# Two helices on the small subunit of exodeoxyribonuclease 7

A phenylalanine sits midway along a mostly helical, leucine-rich surface on the exodeoxyribonuclease 7 small subunit from Halieaceae. Against it lies an 85-residue minibinder built from two helices.

The target sequence, possibly a single domain, is MPPKKKPATFASTIEQLEALVAKLEHSETPLEESLVSFEQGVKLIRQAQHELMSAEQKVQQLLADVPEEADMDDN

The binder starts as NKKQKEELEEAIEEIKELAKELKEKNAKFYAKAEELIEEFEEIDGDEEEIEKLEEEKKELIEELREIIELQRKIFEKLEEALEKL

A model of the two together, with the target as the first chain:
Amino acid sequence: MPPKKKPATFASTIEQLEALVAKLEHSETPLEESLVSFEQGVKLIRQAQHELMSAEQKVQQLLADVPEEADMDDN
Amino acid sequence: NKKQKEELEEAIEEIKELAKELKEKNAKFYAKAEELIEEFEEIDGDEEEIEKLEEEKKELIEELREIIELQRKIFEKLEEALEKL
Repeated sequence: MPPKKKPATFASTIEQLEALVAKLEHSETPLEESLVSFEQGVKLIRQAQHELMSAEQKVQQLLADVPEEADMDDN
Repeated sequence: NKKQKEELEEAIEEIKELAKELKEKNAKFYAKAEELIEEFEEIDGDEEEIEKLEEEKKELIEELREIIELQRKIFEKLEEALEKL
């Protein structure tokens, strides 16, 4: 479980998912431990999806703030 | 400018299509992970069932890899769009 106070960034979430995959691909990982890892994977995937949705919303807001009269005014 | 805004709007529509694909892949992963966990709880040490679960584990790992790559692709496209704004 990642620390609560760390800045939540997409890159950090993806790094955790990649580390999880590397652990799961290790041939010595017991099946029971693998199941716990898949549960953590679900949480990380949801976190990454939420971060992507937030980034998309921010891009859409910034684009909407560009004046519709941009061909005459770039304020 | 007007041309750049139109290009950004097209890029955002592409990102929305990829996000829809990601949502579908995430749902499949969640369902398969739950199924694997339920099957493990029902297993009674049968070697044949354990071998089957190991194959399902490999499939789930590949699906997880696909999800990670798609998430990365979407984020990269979002970053490119932000740089143009």

All structures here are predicted, and each effect comes from comparing computed interface scores, with nothing measured. Every step makes a few swaps in the parent, the best design so far, and replaces it only by scoring higher. Swaps are always in the binder, and the residues they touch are the target's. That central phenylalanine is the target's F38.

## Along both helices

What does Y30F/R65K/F75W do? The binder's Y30 rests on V42, I45 and R46, its R65 pairs with E25, and its F75 meets F10 and L52. The variant is predicted to bind more tightly and becomes the parent. F30 keeps the same neighbors, K65 keeps the salt bridge and adds V21, and W75 also reaches A55. Extra nonpolar contact may explain the gain, though no single swap can take credit.

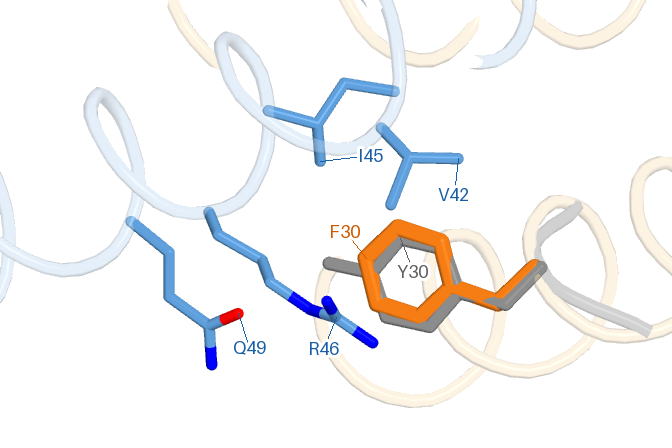
Y30F beside V42, I45, R46 and Q49, with the old side chain gray, the new one orange and target residues blue. In every panel, a dashed line is a polar contact in that particular model; only those that persist from model to model count as bonds in the text.

How does K16E/L53K fare? The binder's K16 grazes E56 and Q60, and its L53 touches L31. The score is essentially unchanged. E16 hydrogen-bonds to Q60 but sits near the like-charged E56, effects that may cancel, while K53 still reaches L31.

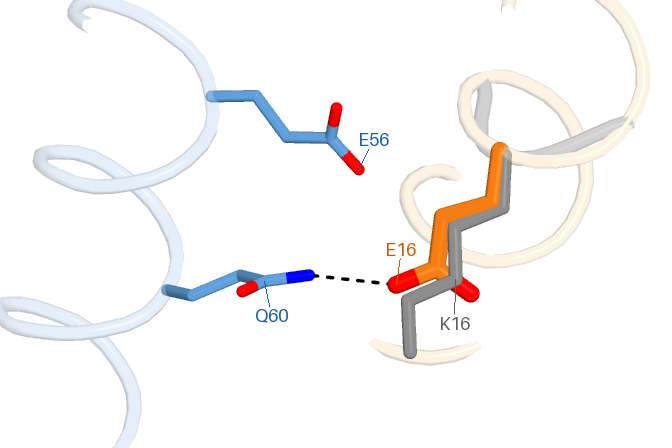
K16E beside the target's E56 and Q60.

What about L22W/I61K/L85Y? The binder's L22 brushes L52, its I61 covers L24, E25 and F38, and its L85 lies on V59, L62 and L63. This design ranks lower. W22 gains F10, A48, Q49 and L52, but K61 loses F38 and Y85 keeps only L62. Those hydrophobic losses probably outweigh the new contacts.

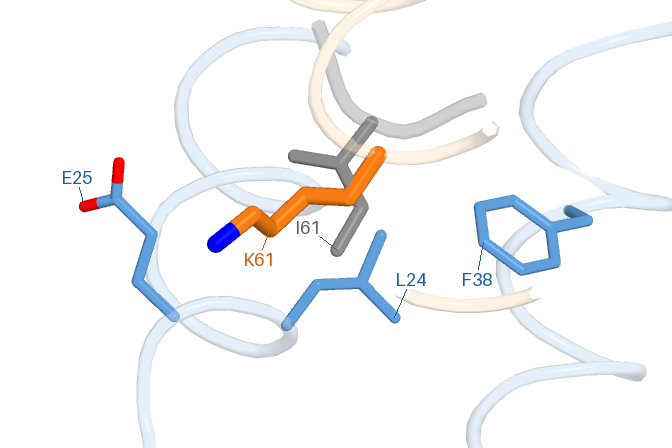
I61K with the target's L24, E25 and F38.

What follows from L36K/L85F? The binder's L36 sits against L35 and F38, far from L85 and its patch around L62. The pair is predicted to impair binding. K36 hardly reaches L35, and F85 trades V59 for V66. Putting a charge on a greasy surface is a plausible cost.

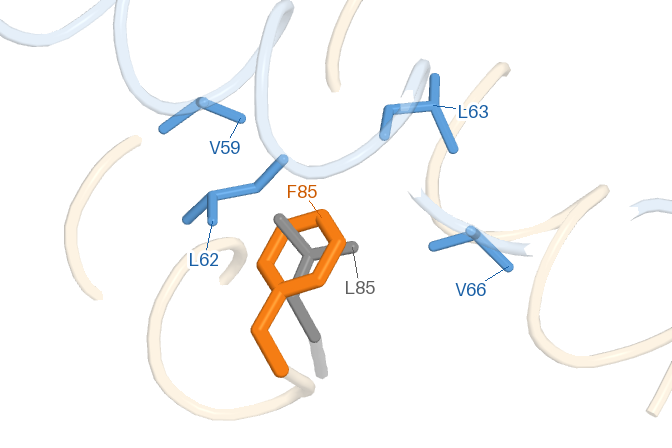
L85F near the target's V59, L62, L63 and V66.

## The surfaces around F38 and V59

What happens with L60F/L78F? The binder's L60 touches F38, and its L78 spans A55, E56 and V59. The variant scores below the parent. Both rings add a neighbor, L24 for F60 and L52 for F78, but contacts shift along the binder's first helix, which suggests crowding.

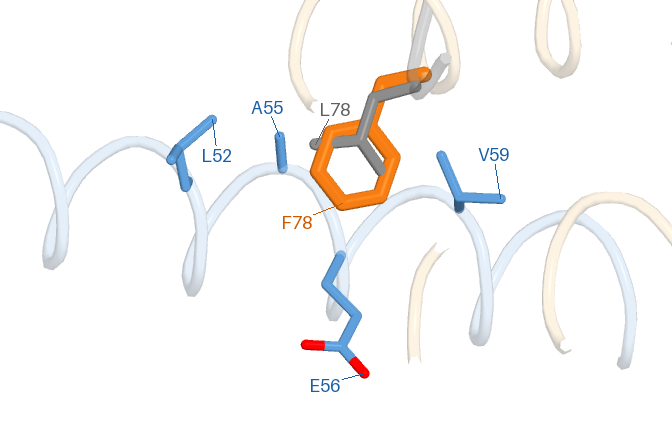
L78F against the target's L52, A55, E56 and V59.

And K2V/L78F? Here the same swap over A55, E56 and V59 accompanies one at the binder's K2, which only skims D73. The design ranks level with the parent. V2 makes no lasting contact and F78 again adds L52, pointing to L60F as the likelier problem in the previous step.

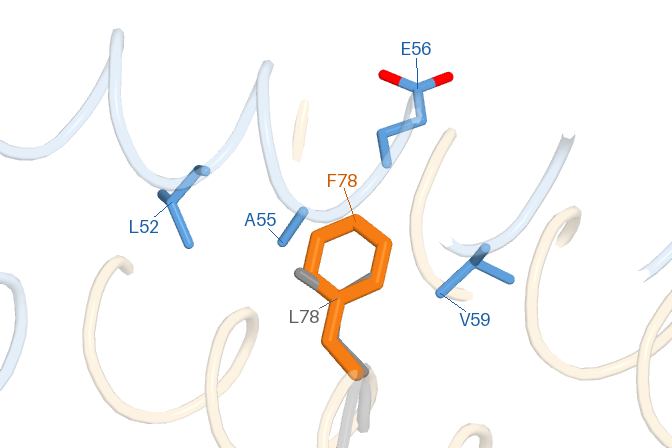
L78F with the target's L52, A55, E56 and V59.

Where does I12L/K57G/L60F land? The binder's I12 touches V59, Q60 and L63, and its L60 meets F38. Its K57 lies along L31, S34 and F38, hydrogen-bonding to S34 and the T29 backbone. Predicted binding is far weaker. G57 gives up nearly all of this, L12 keeps only Q60, and F60 stays on F38. Losing the lysine probably adds to any cost of F60.

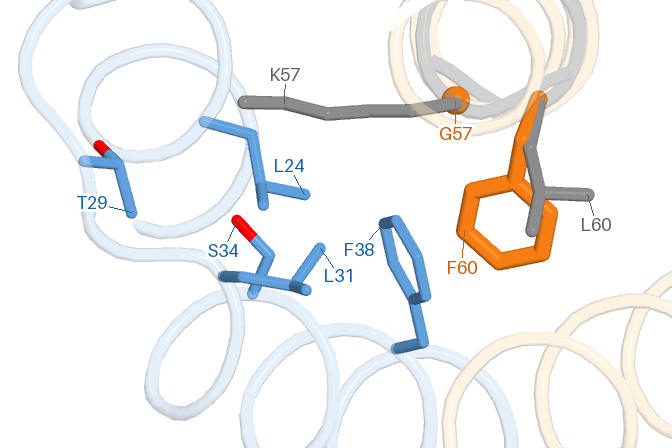
K57G and L60F by the target's L24, T29, L31, S34 and F38.

## The target's first helix

What does E54I/I68V/A81S change? The binder's I68 rests on L17, while its E54 and A81 just brush L31 and V59. The result is inferior by the score. V68 touches L17 and E18, I54 remains marginal and S81 loses contact. The binder's Q71 and W75 also leave L52, so packing may have loosened nearby.

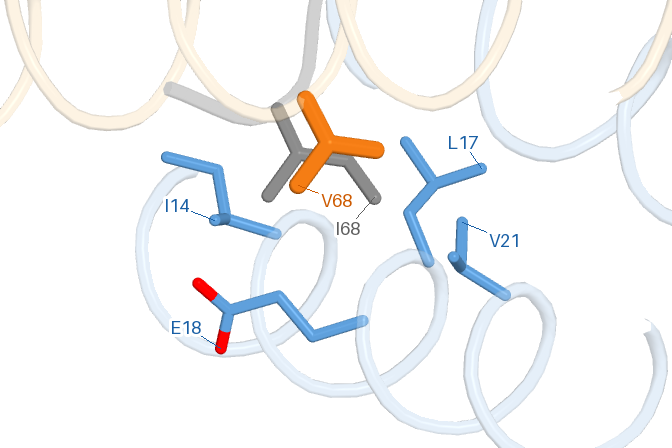
I68V facing the target's I14, L17, E18 and V21.

How about L53V/R72Y? The binder's L53 meets L31, and its R72 lies on I14 while forming a salt bridge with E18. This variant ranks lower. V53 retains L31, and Y72 retains I14 and hydrogen-bonds to E18, which may be a poor substitute for a charge pair. The binder's K57 also loses T29 and L31.

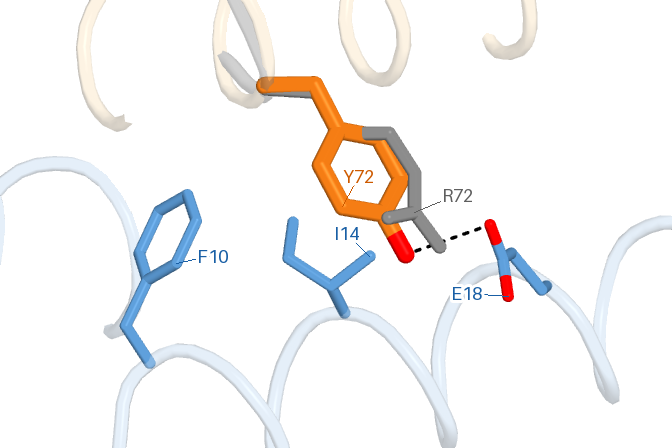
R72Y near the target's F10, I14 and E18.

What is the effect of Q71I/W75I? The binder's Q71 touches F10, I14 and L52, and its W75 covers F10, L52 and A55. The design is predicted to bind more weakly. I71 loses F10, and I75 trades L52 and A55 for I14. Short, branched side chains probably fill this broad space less well.

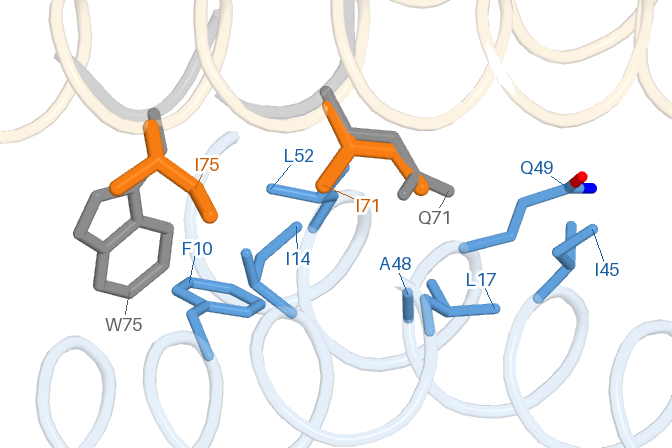
Q71I and W75I among the target's F10, I14, L17, I45, A48, Q49 and L52.

How does L36M/E54P/R72L compare? The binder's L36 contacts L35 and F38, its E54 grazes L31, and its R72 holds I14 and E18. It scores below the parent. M36 keeps both neighbors, P54 makes no stable contact, and L72 keeps only I14. The salt bridge is again missing, though a proline inside a helix could also be responsible.

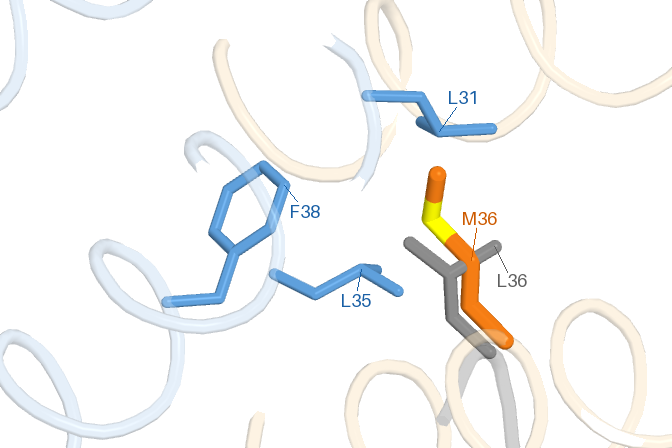
L36M beside the target's L31, L35 and F38.

## From the central patch to the tip

What comes of K5I/F29Y/E54H? The binder's K5 touches L63, its F29 sits on F38, V42 and I45, and its E54 skims L31. The score holds steady. I5 shifts to V66 and H54 stays peripheral. Y29 keeps all three neighbors and hydrogen-bonds to the F38 backbone, so there seems to be room for a hydroxyl.

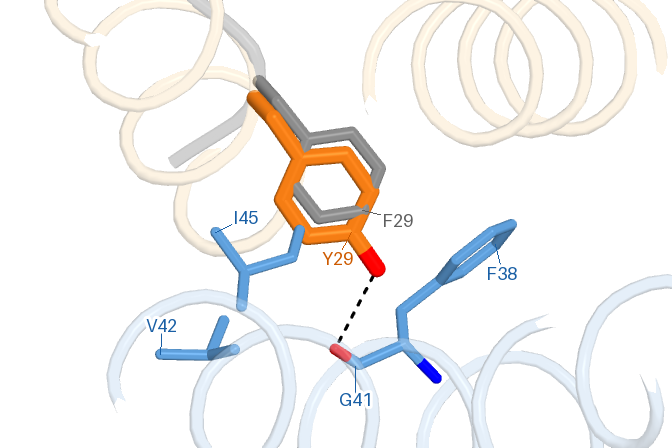
F29Y over the target's F38, G41, V42 and I45.

And F29H/L64G/L85H? Besides F29 on that central patch, this replaces the binder's L64, on V21 and I45, and its L85, on V59, L62 and L63. The design ranks much lower. H29 and G64 retain only glancing contacts, and H85 has no consistent partner. Stripping three hydrophobic anchors likely explains the drop, and glycine may also destabilize the helix.

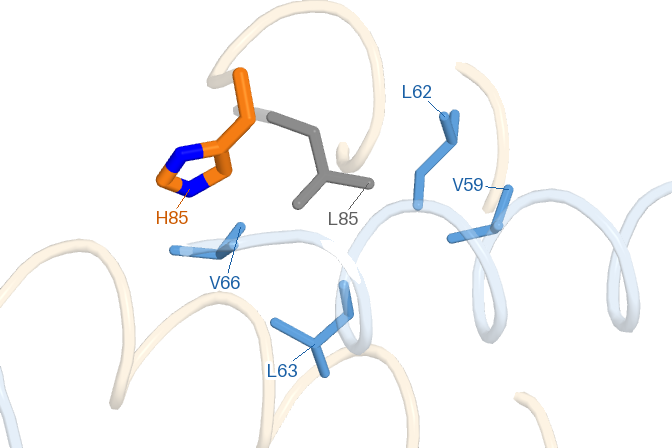
L85H by the target's V59, L62, L63 and V66.

What does E9D/L36Y/L78K bring? The binder's E9 brushes L63, its L36 meets L35 and F38, and its L78 covers A55, E56 and V59. These swaps are predicted to impair binding. D9 loses contact and Y36 keeps its neighbors. K78 hydrogen-bonds to the L52 backbone but leaves A55 and V59, suggesting that this spot prefers a nonpolar group.

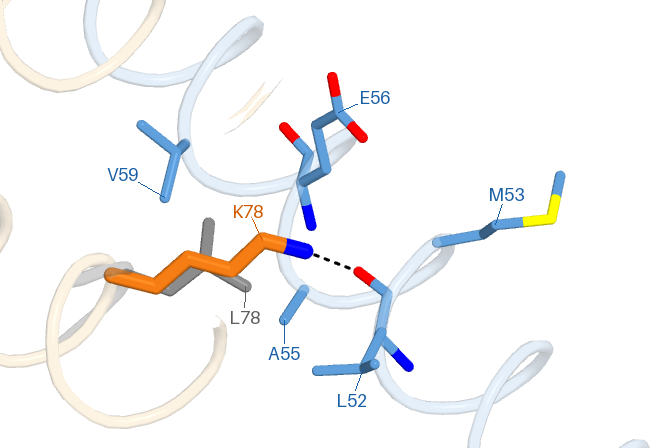
L78K with the target's L52, M53, A55, E56 and V59.

What about K57R/I67T/L82F? The binder's K57 bonds to S34 and T29, its I67 touches I45, and its L82 touches V59. Predicted binding is about the same. R57 keeps the packing and the S34 bond, moving its backbone bond to L24, so arginine apparently does the same job. T67 keeps I45, and F82 adds L62.

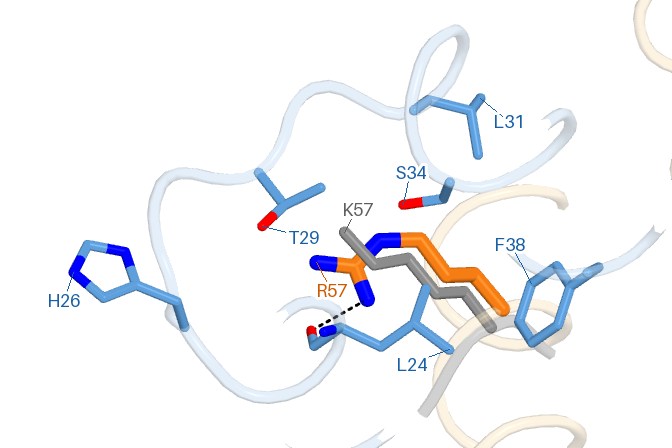
K57R among the target's L24, H26, T29, L31, S34 and F38.

## The flanks of the interface

How does I12T/E54I turn out? The binder's I12 lies on V59, Q60 and L63, and its E54 is at the edge of L31. The variant ties with the parent. T12 only grazes its three neighbors and I54 has no settled contact, so these positions seem to contribute little.

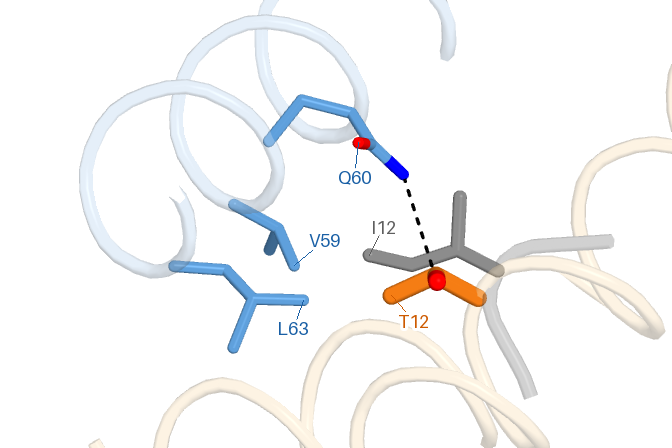
I12T near the target's V59, Q60 and L63.

What happens with N26I/I61V/I74L? The binder's N26 touches I45 and hydrogen-bonds to Q49, its I61 covers L24, E25 and F38, and its I74 meets L52. The ranking does not move appreciably. I26 exchanges the bond for packing on Q49, while V61 and L74 keep their partners. Unlike lysine, valine at 61 preserves the F38 contact, which may be why it is tolerated.

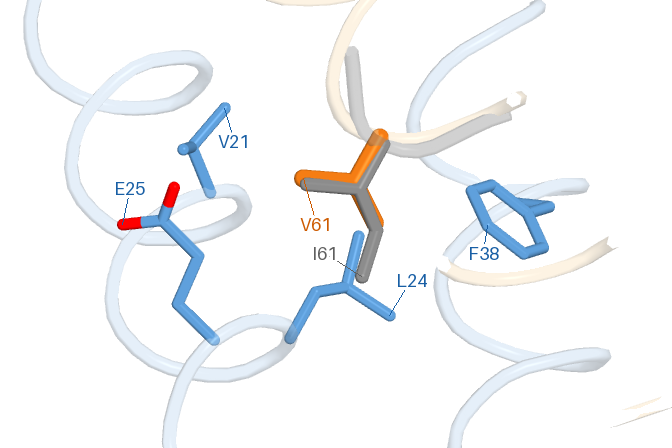
I61V against the target's V21, L24, E25 and F38.

What does A19K/I43S do? Neither the binder's A19 nor I43, in its connecting loop, has a regular partner on the target. The variant is superior by the score and becomes the parent. K19 reaches E56 and forms a salt bridge, while S43 stays out of contact. The new charge pair is the likely cause, although an effect on the loop cannot be excluded.

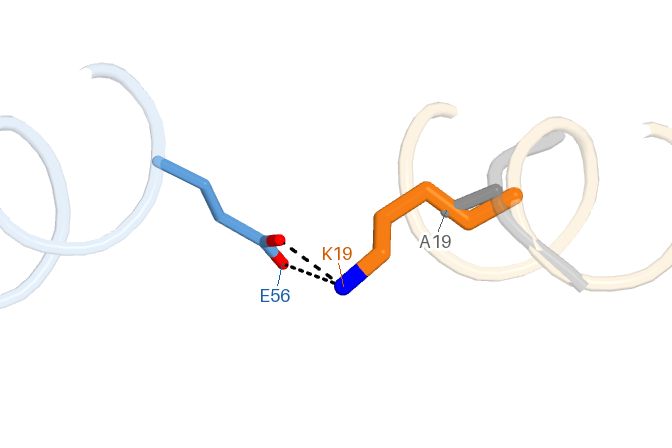
A19K beside the target's E56.

How does L36F/I74L/L78K fare? The binder's L36 rests on L35 and F38, its I74 on L52, and its L78 on A55, E56 and V59. The design scores far below the parent. F36 adds L31, L74 keeps L52, and K78 pairs with E56 but again loses V59. Since I74L appeared in a neutral step, suspicion falls on the other two swaps, and K78 may compete with the binder's K19 for E56.

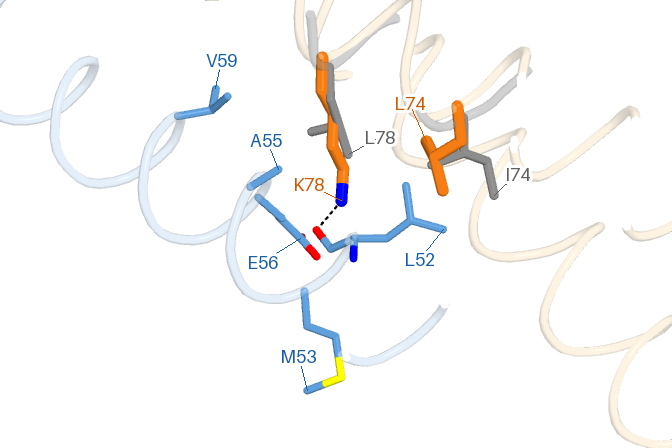
L78K and I74L by the target's L52, M53, A55, E56 and V59.

## What this target wants

The best design carries A19K/Y30F/I43S/R65K/F75W. It is predicted to bind much more tightly than the starting design, with a confidently modelled interface.

Its sequence is NKKQKEELEEAIEEIKELKKELKEKNAKFFAKAEELIEEFEESDGDEEEIEKLEEEKKELIEELKEIIELQRKIWEKLEEALEKL

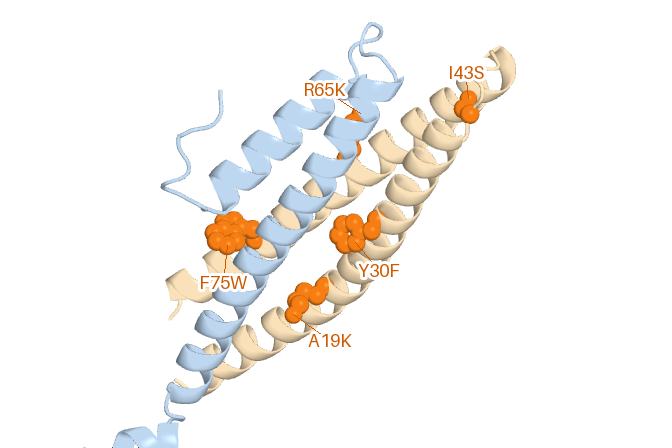
The whole final complex, with the target pale blue, the binder pale orange and side chains that differ from the start as orange spheres.

The predictions favor continuous hydrophobic cover, though grouped swaps make each position's role an inference. Around the target's F38 and I45, that means phenylalanine or tyrosine at binder position 29, phenylalanine at 30, leucines at 36, 60 and 64, and isoleucine or valine at 61. Farther along, they favor a large aromatic at 75 beside the binder's Q71, leucine or phenylalanine at 78, and leucine at 85.

Positive charges suit the edges. Lysine or arginine at binder position 57 reaches the target's S34, and the binder's K19, K65 and R72 pair with the target's E56, E25 and E18.

Designs score lower when they put lysine at binder positions 36, 61 or 78, phenylalanine at 60, glycine at 57 or 64, or an uncharged residue at 72. New polar contacts look most useful where they leave the hydrophobic packing intact.